Designing a small helical binder for a 2'-5' RNA ligase

A protein surface that mixes oily and charged groups sets a binder two tasks: covering the nonpolar side chains, and leaving each polar one with a partner or access to water. The site on this 2'-5' RNA ligase from Eubacteriales posed that problem, with valines and aromatic rings on its strands, and loops in which more rings sat among charged residues.

The target sequence was: MEQLYLVAVPKTSLIDLAQRLRNQINEAFQIYGDFQPAFHVTVEVVKIQDNIDLDKAKEIIRRISKQFSPFSLEVTGFVFFPPPYKAITLAINKNNEIEILSGLIYEALREQGMIGREDFHSWKFHITVASPFGAKREWSAEEFNAAYMLVKDAKISGQCIIDTLELWRPIVTPTEMIADIFSLKG

The starting design, a helical minibinder of 66 residues, was: MDYSDEELNELMQDAYDFLVEKKGEEAVNKALAEKAFDFQEALEGLISDLMDEEDREEFFEQWDNR

The predicted pose of the binder on its target:
Amino acid sequence: MEQLYLVAVPKTSLIDLAQRLRNQINEAFQIYGDFQPAFHVTVEVVKIQDNIDLDKAKEIIRRISKQFSPFSLEVTGFVFFPPPYKAITLAINKNNEIEILSGLIYEALREQGMIGREDFHSWKFHITVASPFGAKREWSAEEFNAAYMLVKDAKISGQCIIDTLELWRPIVTPTEMIADIFSLKG
Amino acid sequence: MDYSDEELNELMQDAYDFLVEKKGEEAVNKALAEKAFDFQEALEGLISDLMDEEDREEFFEQWDNR
């Protein structure tokens, strides 16, 4: 059983600002190494048993993605998740397009036994700025609080465009991470 | 997606505490350190890897009755 992540890839100048904030945090605390997770919005968690399942999942996602035009998400500021998770994230305002897209993919994958979050109804869309996930080390609660203080006054809000989904393996090697790319219909 | 940020934080804390009681802090922290790129991806991995069906039923029953 392999667990993959379907992610939306946001396109906006806000990502340049998010990168600057991550760079400030990393300069102070050096939690990231040579590789850092790309900025993304996780849409679904996909469980597969083999390459036949993977091919089915890709076909389902491609078919549904083609039913959607590119759409906007609104970033509304920071949300901070305390220990043990210690995540600094950007909140995304409620959005019908991503909820419908995620829901259609969820139900189609569930019918095939490939959904990874079956009984977990608390999904909230967000963009991680910095967290121990995908980092080279865990950071302490004190480091997390100091990072929060470094960035809490930054004004980071606005629109981003979603026109692409990607299916990711949890593999840090860049050439193996992306299992597939799906363009929304223009 | 009807949870507030506060409710999501509570869910995440309750899931962690439930697993620490069942599996021990070292095992839970090791599972959290597994490769994932996002805290919700990590939480899903934690539940998937460390909760069997009986644990999930018990946890979500407790959560639903909070």
């Amino acid at each position: 059983m392999e667990q993959l992540y379907l992610v939306a890839v946001p396109k906006t100048s806000l990502i340049d600002l998010a990168q600057r904030l991550r760079n400030q945090i990393n300069e102070a605390f050096q939690i990231y190494g040579d590789f850092q997770p790309a900025f993304h919005v996780t849409v679904e968690v996909v469980k597969i048993q083999d390459n036949i399942d993977l091919d089915k999942a890709k076909e389902i996602i491609r078919r549904i993605s083609k039913q959607f035009s590119p759409f906007s998400l609104e970033v509304t500021g920071f949300v901070f998740f305390p220990p043990p998770y210690k995540a600094i994230t950007l909140a995304i305002n409620k959005n019908n397009e991503i909820e419908i897209l995620s829901g259609l993919i969820y139900e189609a994958l569930r019918e095939q036994g490939m959904i990874g979050r079956e009984d977990f109804h608390s999904w909230k869309f967000h963009i991680t700025v910095a967290s121990p996930f995908g980092a080279k080390r865990e950071w302490s609660a004190e480091e997390f609080n100091a990072a929060y203080m470094l960035v809490k006054d930054a004004k980071i809000s606005g629109q981003c465009i979603i026109d692409t989904l990607e299916l990711w393996r949890p593999i840090v090697t860049p050439t193996e991470m992306i299992a597939d790319i799906f363009s929304l219909k223009g | 997606m009807d949870y507030s940020d506060e409710e999501l934080n509570e869910l995440m804390q309750d899931a962690y505490d439930f697993l620490v009681e069942k599996k021990g802090e070292e095992a839970v922290n090791k599972a959290l350190a597994e490769k994932a790129f996002d805290f919700q991806e990590a939480l899903e991995g934690l539940i998937s890897d460390l909760m069997d069906e009986e644990d999930r039923e018990e946890f979500f029953e407790q959560w639903d009755n909070r």

Every structure and outcome here came from a prediction model, so each is a plausible guess and none is a measurement.

At the start, the binder's first helix lay against target Val79, Phe81 and Lys124. A binder loop placed Phe37 against target Trp168 and Pro170, and the third helix reached target Tyr5, Thr42 and Trp123. Each variant was made from the best design so far, the current lead, and compared with it.

The first variant combined Met1→Glu, Leu11→His, Phe37→Met and Glu44→Lys, and it ranked far worse. In the starting binder, Met1 had rested on target Trp123 and Phe125, Leu11 had grazed Ser122, Phe37 had sat among nonpolar residues, and Glu44 had lain against Arg117. Losing a ring or bringing lysine near arginine could have hurt, but the variant could not be placed reliably, and no single substitution could be blamed.

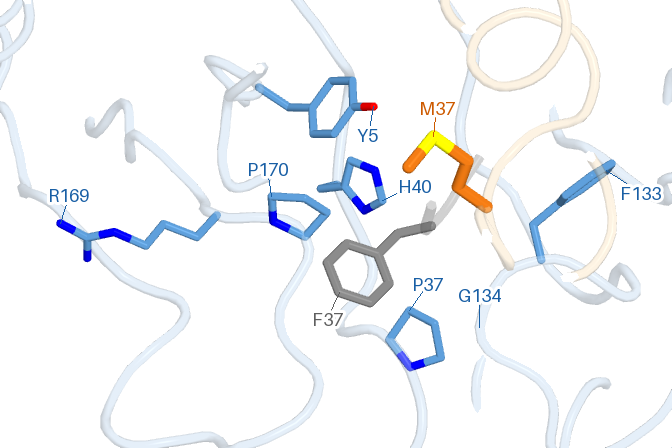
Binder Phe37→Met is overlaid on the earlier pose near target Tyr5, Pro37 and Pro170, with the old side chain gray, the new one orange and target residues blue. These views use one predicted model apiece and draw its polar contacts as dashes; a bond that most other predictions lack is treated as absent in the text.

Glu41→Tyr, in the third helix, came out behind in the prediction. The glutamate had hydrogen-bonded to target His40 and Thr42 while leaning on Tyr5. A bulky ring may not have fitted there, although the new binding arrangement was too uncertain to tell.

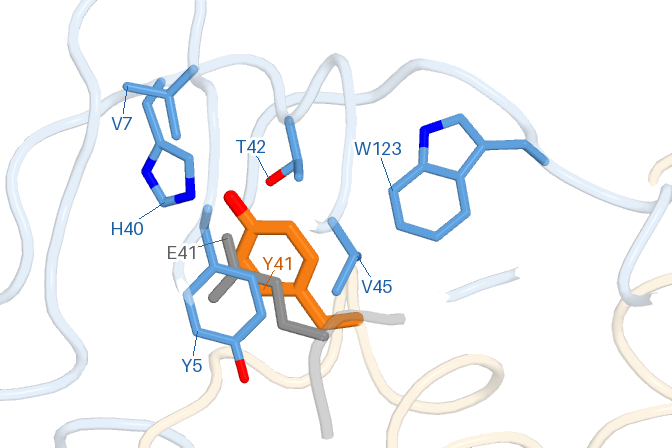
Binder Glu41→Tyr is overlaid on the earlier pose beside target Tyr5, His40 and Thr42.

Pairing Glu41→Pro with Glu44→Arg was predicted to destabilize the complex greatly. No dependable pose emerged, but chemistry suggested two liabilities: proline tends to disrupt a helix, and the new arginine put positive charge at a position that had touched target Arg117.

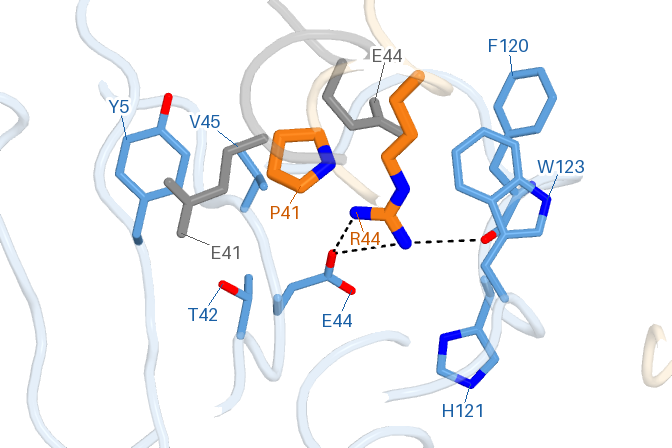
Binder Glu41→Pro and Glu44→Arg appear with target Tyr5, Thr42, Val45 and Trp123.

Asp5→Phe and Phe60→Leu together ranked far better, and this variant became the current lead. In the first helix, Asp5 had touched target Val79 and formed a salt bridge with Lys124. Phenylalanine gave up the bridge but spread across target Val79, Phe81, Ala91, Lys124 and His126. In the fourth helix, Leu60 met target Phe120, where Phe60 had only brushed Asp119. Burying nonpolar surface plausibly outweighed the lost charge pair, though this comparison could not divide the credit.

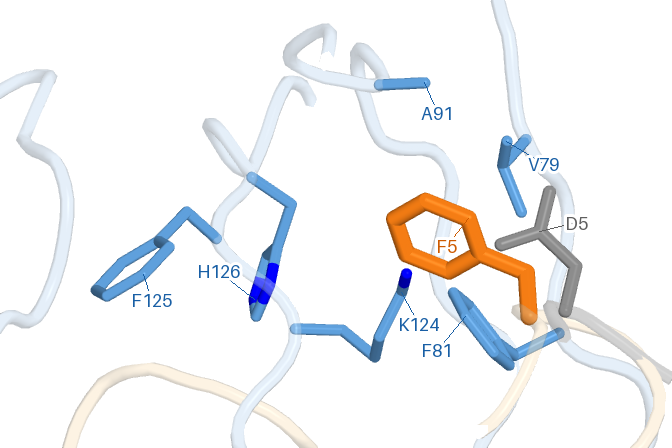
Binder Asp5→Phe is shown among target Val79, Phe81, Ala91, Lys124 and His126.

Ser48→Met was computed to be strongly unfavorable. This third-helix serine had made only glancing contact with target Gln3 and Lys47, and the methionine variant had no trustworthy pose. Crowding by the longer side chain was possible, but the contacts did not explain so large a loss.

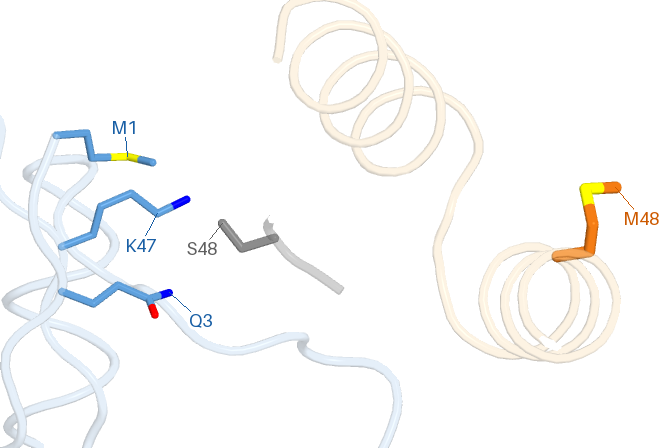
Binder Ser48→Met is overlaid on the earlier pose near target Met1, Gln3 and Lys47.

Glu44→Asp was predicted to stabilize the complex and was carried forward. The glutamate had hydrogen-bonded to target His121 and the backbone of Glu118, but it also sat close to the negative charge of Glu118. Aspartate, one carbon shorter, kept those bonds without that close approach, although it no longer rested on target Trp123. The shorter acid may simply have fitted this loop with less repulsion.

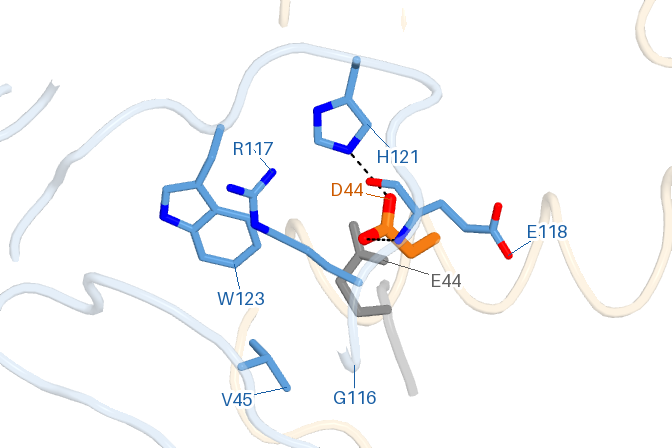
Binder Glu44→Asp is drawn with target Arg117, Glu118, His121 and Trp123.

A variant carrying Leu32→Trp, Phe37→Trp, Asp44→Ser and Arg56→Asn came out far behind in the prediction. Binder Trp37 reached more of the target, including Phe35, Trp168 and Met177, while Trp32 in the second helix lost touch with target Pro84. Ser44 gave up the aspartate's hydrogen bonds, and Asn56 in the fourth helix lost a salt bridge to target Glu118. A broader footprint at one position did not rescue the combination.

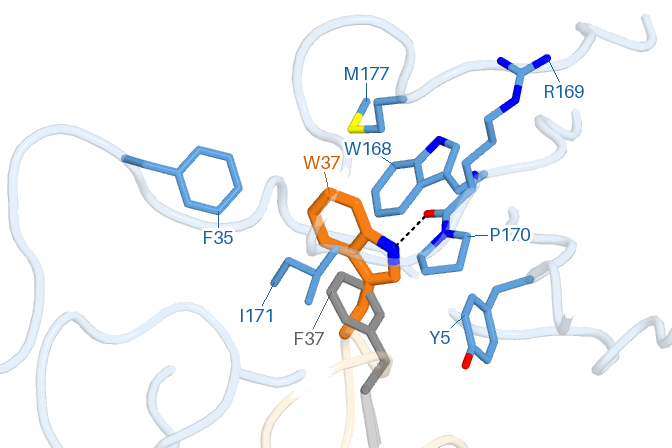
Binder Phe37→Trp is shown with target Tyr5, Phe35, Trp168, Pro170 and Met177.

Ala36→Leu with Asp38→Ser, both in the loop before the third helix, was predicted to be very damaging. Ala36 had lightly touched target Phe133 and Gly134, and Asp38 had lain against target Trp123 and hydrogen-bonded to His126. Added bulk or the loss of that bond might have unsettled the loop, but the variant's placement was too doubtful to say which.

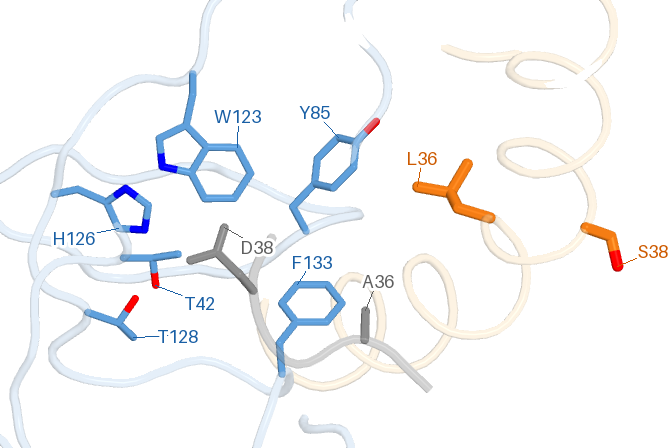
Binder Ala36→Leu and Asp38→Ser are overlaid on the earlier pose with target Trp123, His126 and Phe133.

The reversal Phe5→Asp ranked far worse. Aspartate regained its salt bridge with target Lys124 and still touched Val79, but let go of Phe81, Ala91 and His126. This isolated position 5, and suggested that covering the patch with a nonpolar group was worth much more than pairing with the lysine.

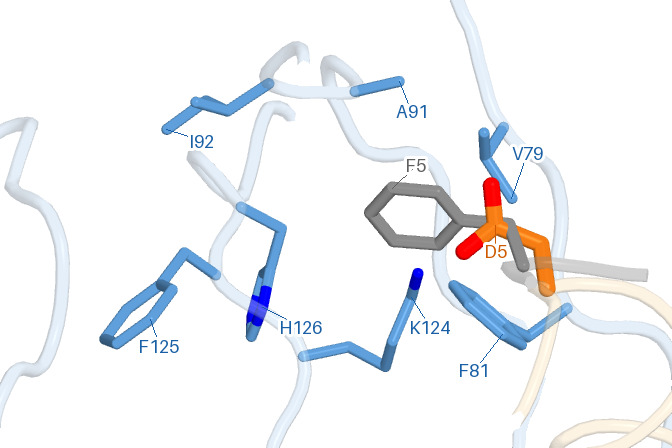
Binder Phe5→Asp appears with target Val79, Phe81, Lys124 and His126.

Another reversal, Leu60→Phe, came out ahead in the prediction and gave the new current lead. Both side chains touched target Phe120, but now binder Asp44, Ser48 and Arg56 gathered against that ring too. Enclosing it may have compensated for the loss of the Asp44 hydrogen bond and the Arg56 salt bridge to target Glu118. Together, the reversals pointed to Phe5 as the source of the earlier paired gain.

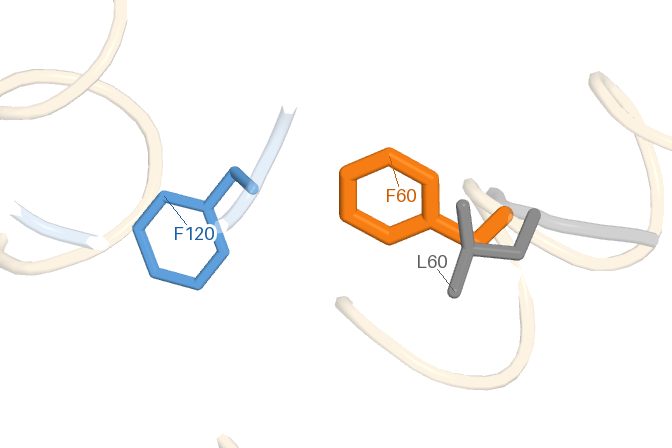
Binder Leu60→Phe is shown beside target Phe120.

Asp44→Glu was computed to be unfavorable. The aspartate had contacted target Glu118 and Phe120 and hydrogen-bonded to His121, whereas glutamate only rested against Arg117. The shorter acid had now been preferred in two backgrounds, implying that reach mattered even with the charge unchanged.

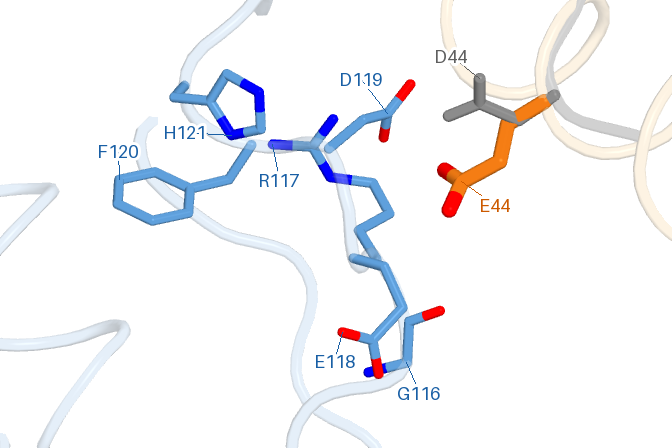
Binder Asp44→Glu is drawn with target Arg117, Glu118, Phe120 and His121.

The combination of Asn29→Lys, Ala31→Asn, Lys35→Asn and Glu41→Val was predicted to be advantageous, and all four were kept. In the second helix, positions 29 and 31 had no lasting contact with the target before or after, and Asn35 just grazed target Gln3. Val41 stayed against target Tyr5 without the hydrogen bonds that glutamate had by then made to Gln3 and Tyr5. Elsewhere, binder Met1 gained backbone hydrogen bonds to target Phe120 and Ser122, and binder Asn9 bonded to the backbone of target Phe80. A compact nonpolar residue may have suited the tyrosine ring, but its contribution was never isolated.

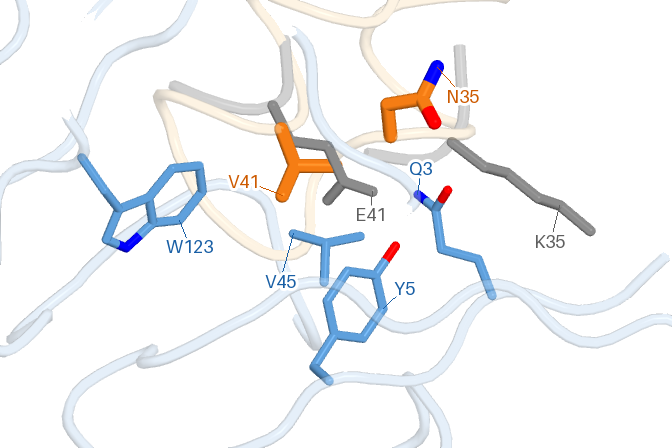
Binder Glu41→Val and Lys35→Asn appear with target Gln3, Tyr5, Val45 and Trp123.

Phe5→Val with Arg56→Glu ranked about the same, leaving the current lead in place. Valine retained target Val79 but lost Phe81 and Lys124, and Glu56 lost the salt bridge to target Glu118, which had reappeared in the current lead. Unless the substitutions offset each other, that bridge was dispensable and a smaller nonpolar residue could serve at position 5.

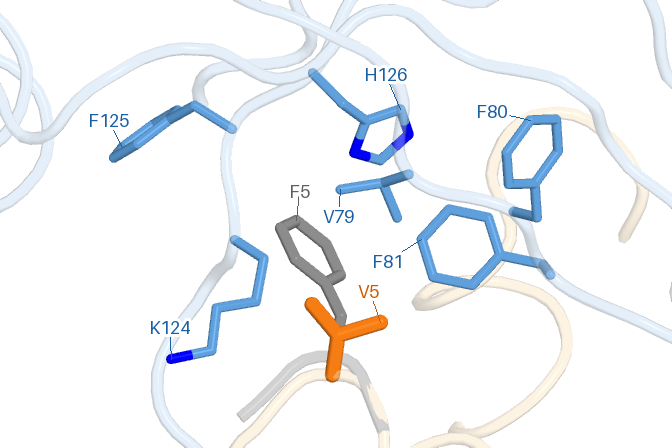
Binder Phe5→Val is shown with target Val79, Phe81 and Lys124.

Asp38→Ser, Gln40→Asp, Asp44→Glu and Arg56→Met were together predicted to destabilize the complex. Ser38 lost a hydrogen bond to target Thr42, and Asp40 in the third helix traded a bond to the backbone of target Lys124 for one to His121. Met56 could not form the salt bridge to target Glu118. Glu44 gained a salt bridge with target Arg117 and a hydrogen bond to Trp123, but gave up the bonds to Glu118 and His121. The new polar contacts apparently did not repay the losses.

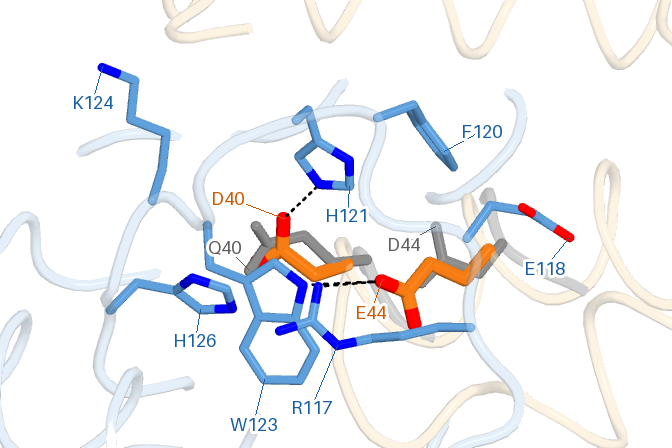
Binder Asp44→Glu and Gln40→Asp are drawn with target Arg117, His121, Trp123 and Lys124.

Leu8→Met, in the first helix, was predicted to be tolerated, with no clear change, and was not kept. Leucine had touched target His121 and Lys124, while methionine touched only His121. A nonpolar side chain of similar size seemed to do much the same job.

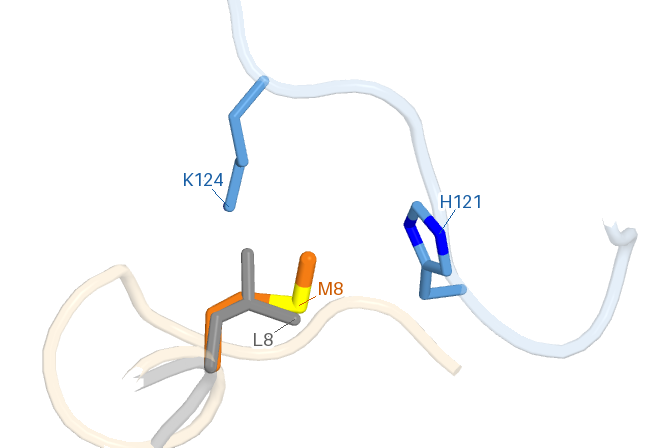
Binder Leu8→Met appears beside target His121 and Lys124.

Leu11→Trp, a turn further along that helix, ranked far worse. Leucine had rested on target Phe120, and tryptophan reached His121 as well. However, binder Met1 lost its backbone bonds to target Phe120 and Ser122, and binder Asn9 lost its bond to target Phe80. The large ring may have shifted the helix enough to break them.

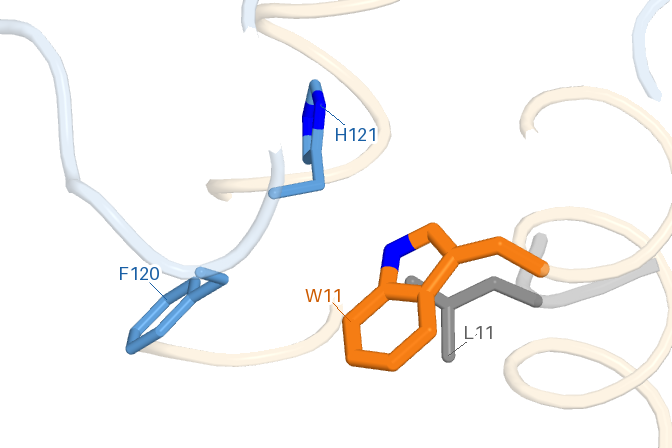
Binder Leu11→Trp is shown with target Phe120 and His121.

The best design overall carried Asp5→Phe, Asn29→Lys, Ala31→Asn, Lys35→Asn, Glu41→Val and Glu44→Asp. It ranked far better than the start, and its interface was predicted with confidence.

Its sequence was: MDYSFEELNELMQDAYDFLVEKKGEEAVKKNLAENAFDFQVALDGLISDLMDEEDREEFFEQWDNR

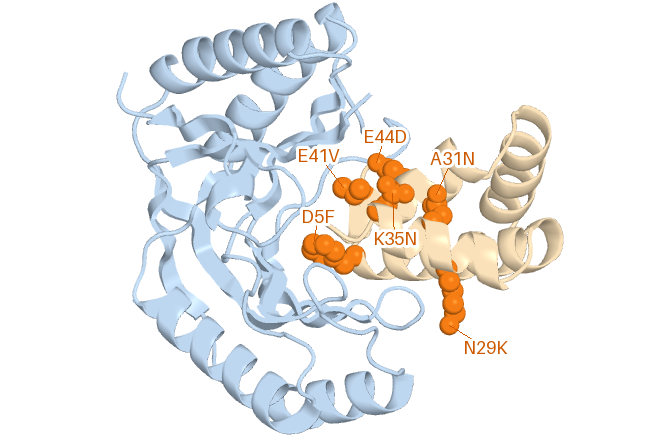
The whole final complex shows the target in pale blue and the binder in pale orange, with side chains that differ from the start as orange spheres.

For this target, the predictions most clearly favored a nonpolar residue at binder position 5 against target Val79 and Phe81, the short acid aspartate at 44 beside target His121, and phenylalanine over leucine at 60. Phe60 joined binder Leu11, Leu43 and Ile47 around target Phe120. The best design also set binder Phe37 among target Tyr5, Phe133 and Trp168, binder Phe39 on target Phe81 and Tyr85, and a compact Val41 on target Tyr5, with hydrogen bonds from binder Asp38 and Gln40, although the separate value of these residues was not established.

The predictions left some freedom at binder position 8 and probably at 56. They disfavored aspartate at 5, glutamate at 44, and the larger side chains tried at 11, 41 and 48, as well as combinations that put a positive charge at 44 or serine at 38. Overall, they favored covering the target's nonpolar patches with side chains sized to preserve the hydrogen bonds nearby.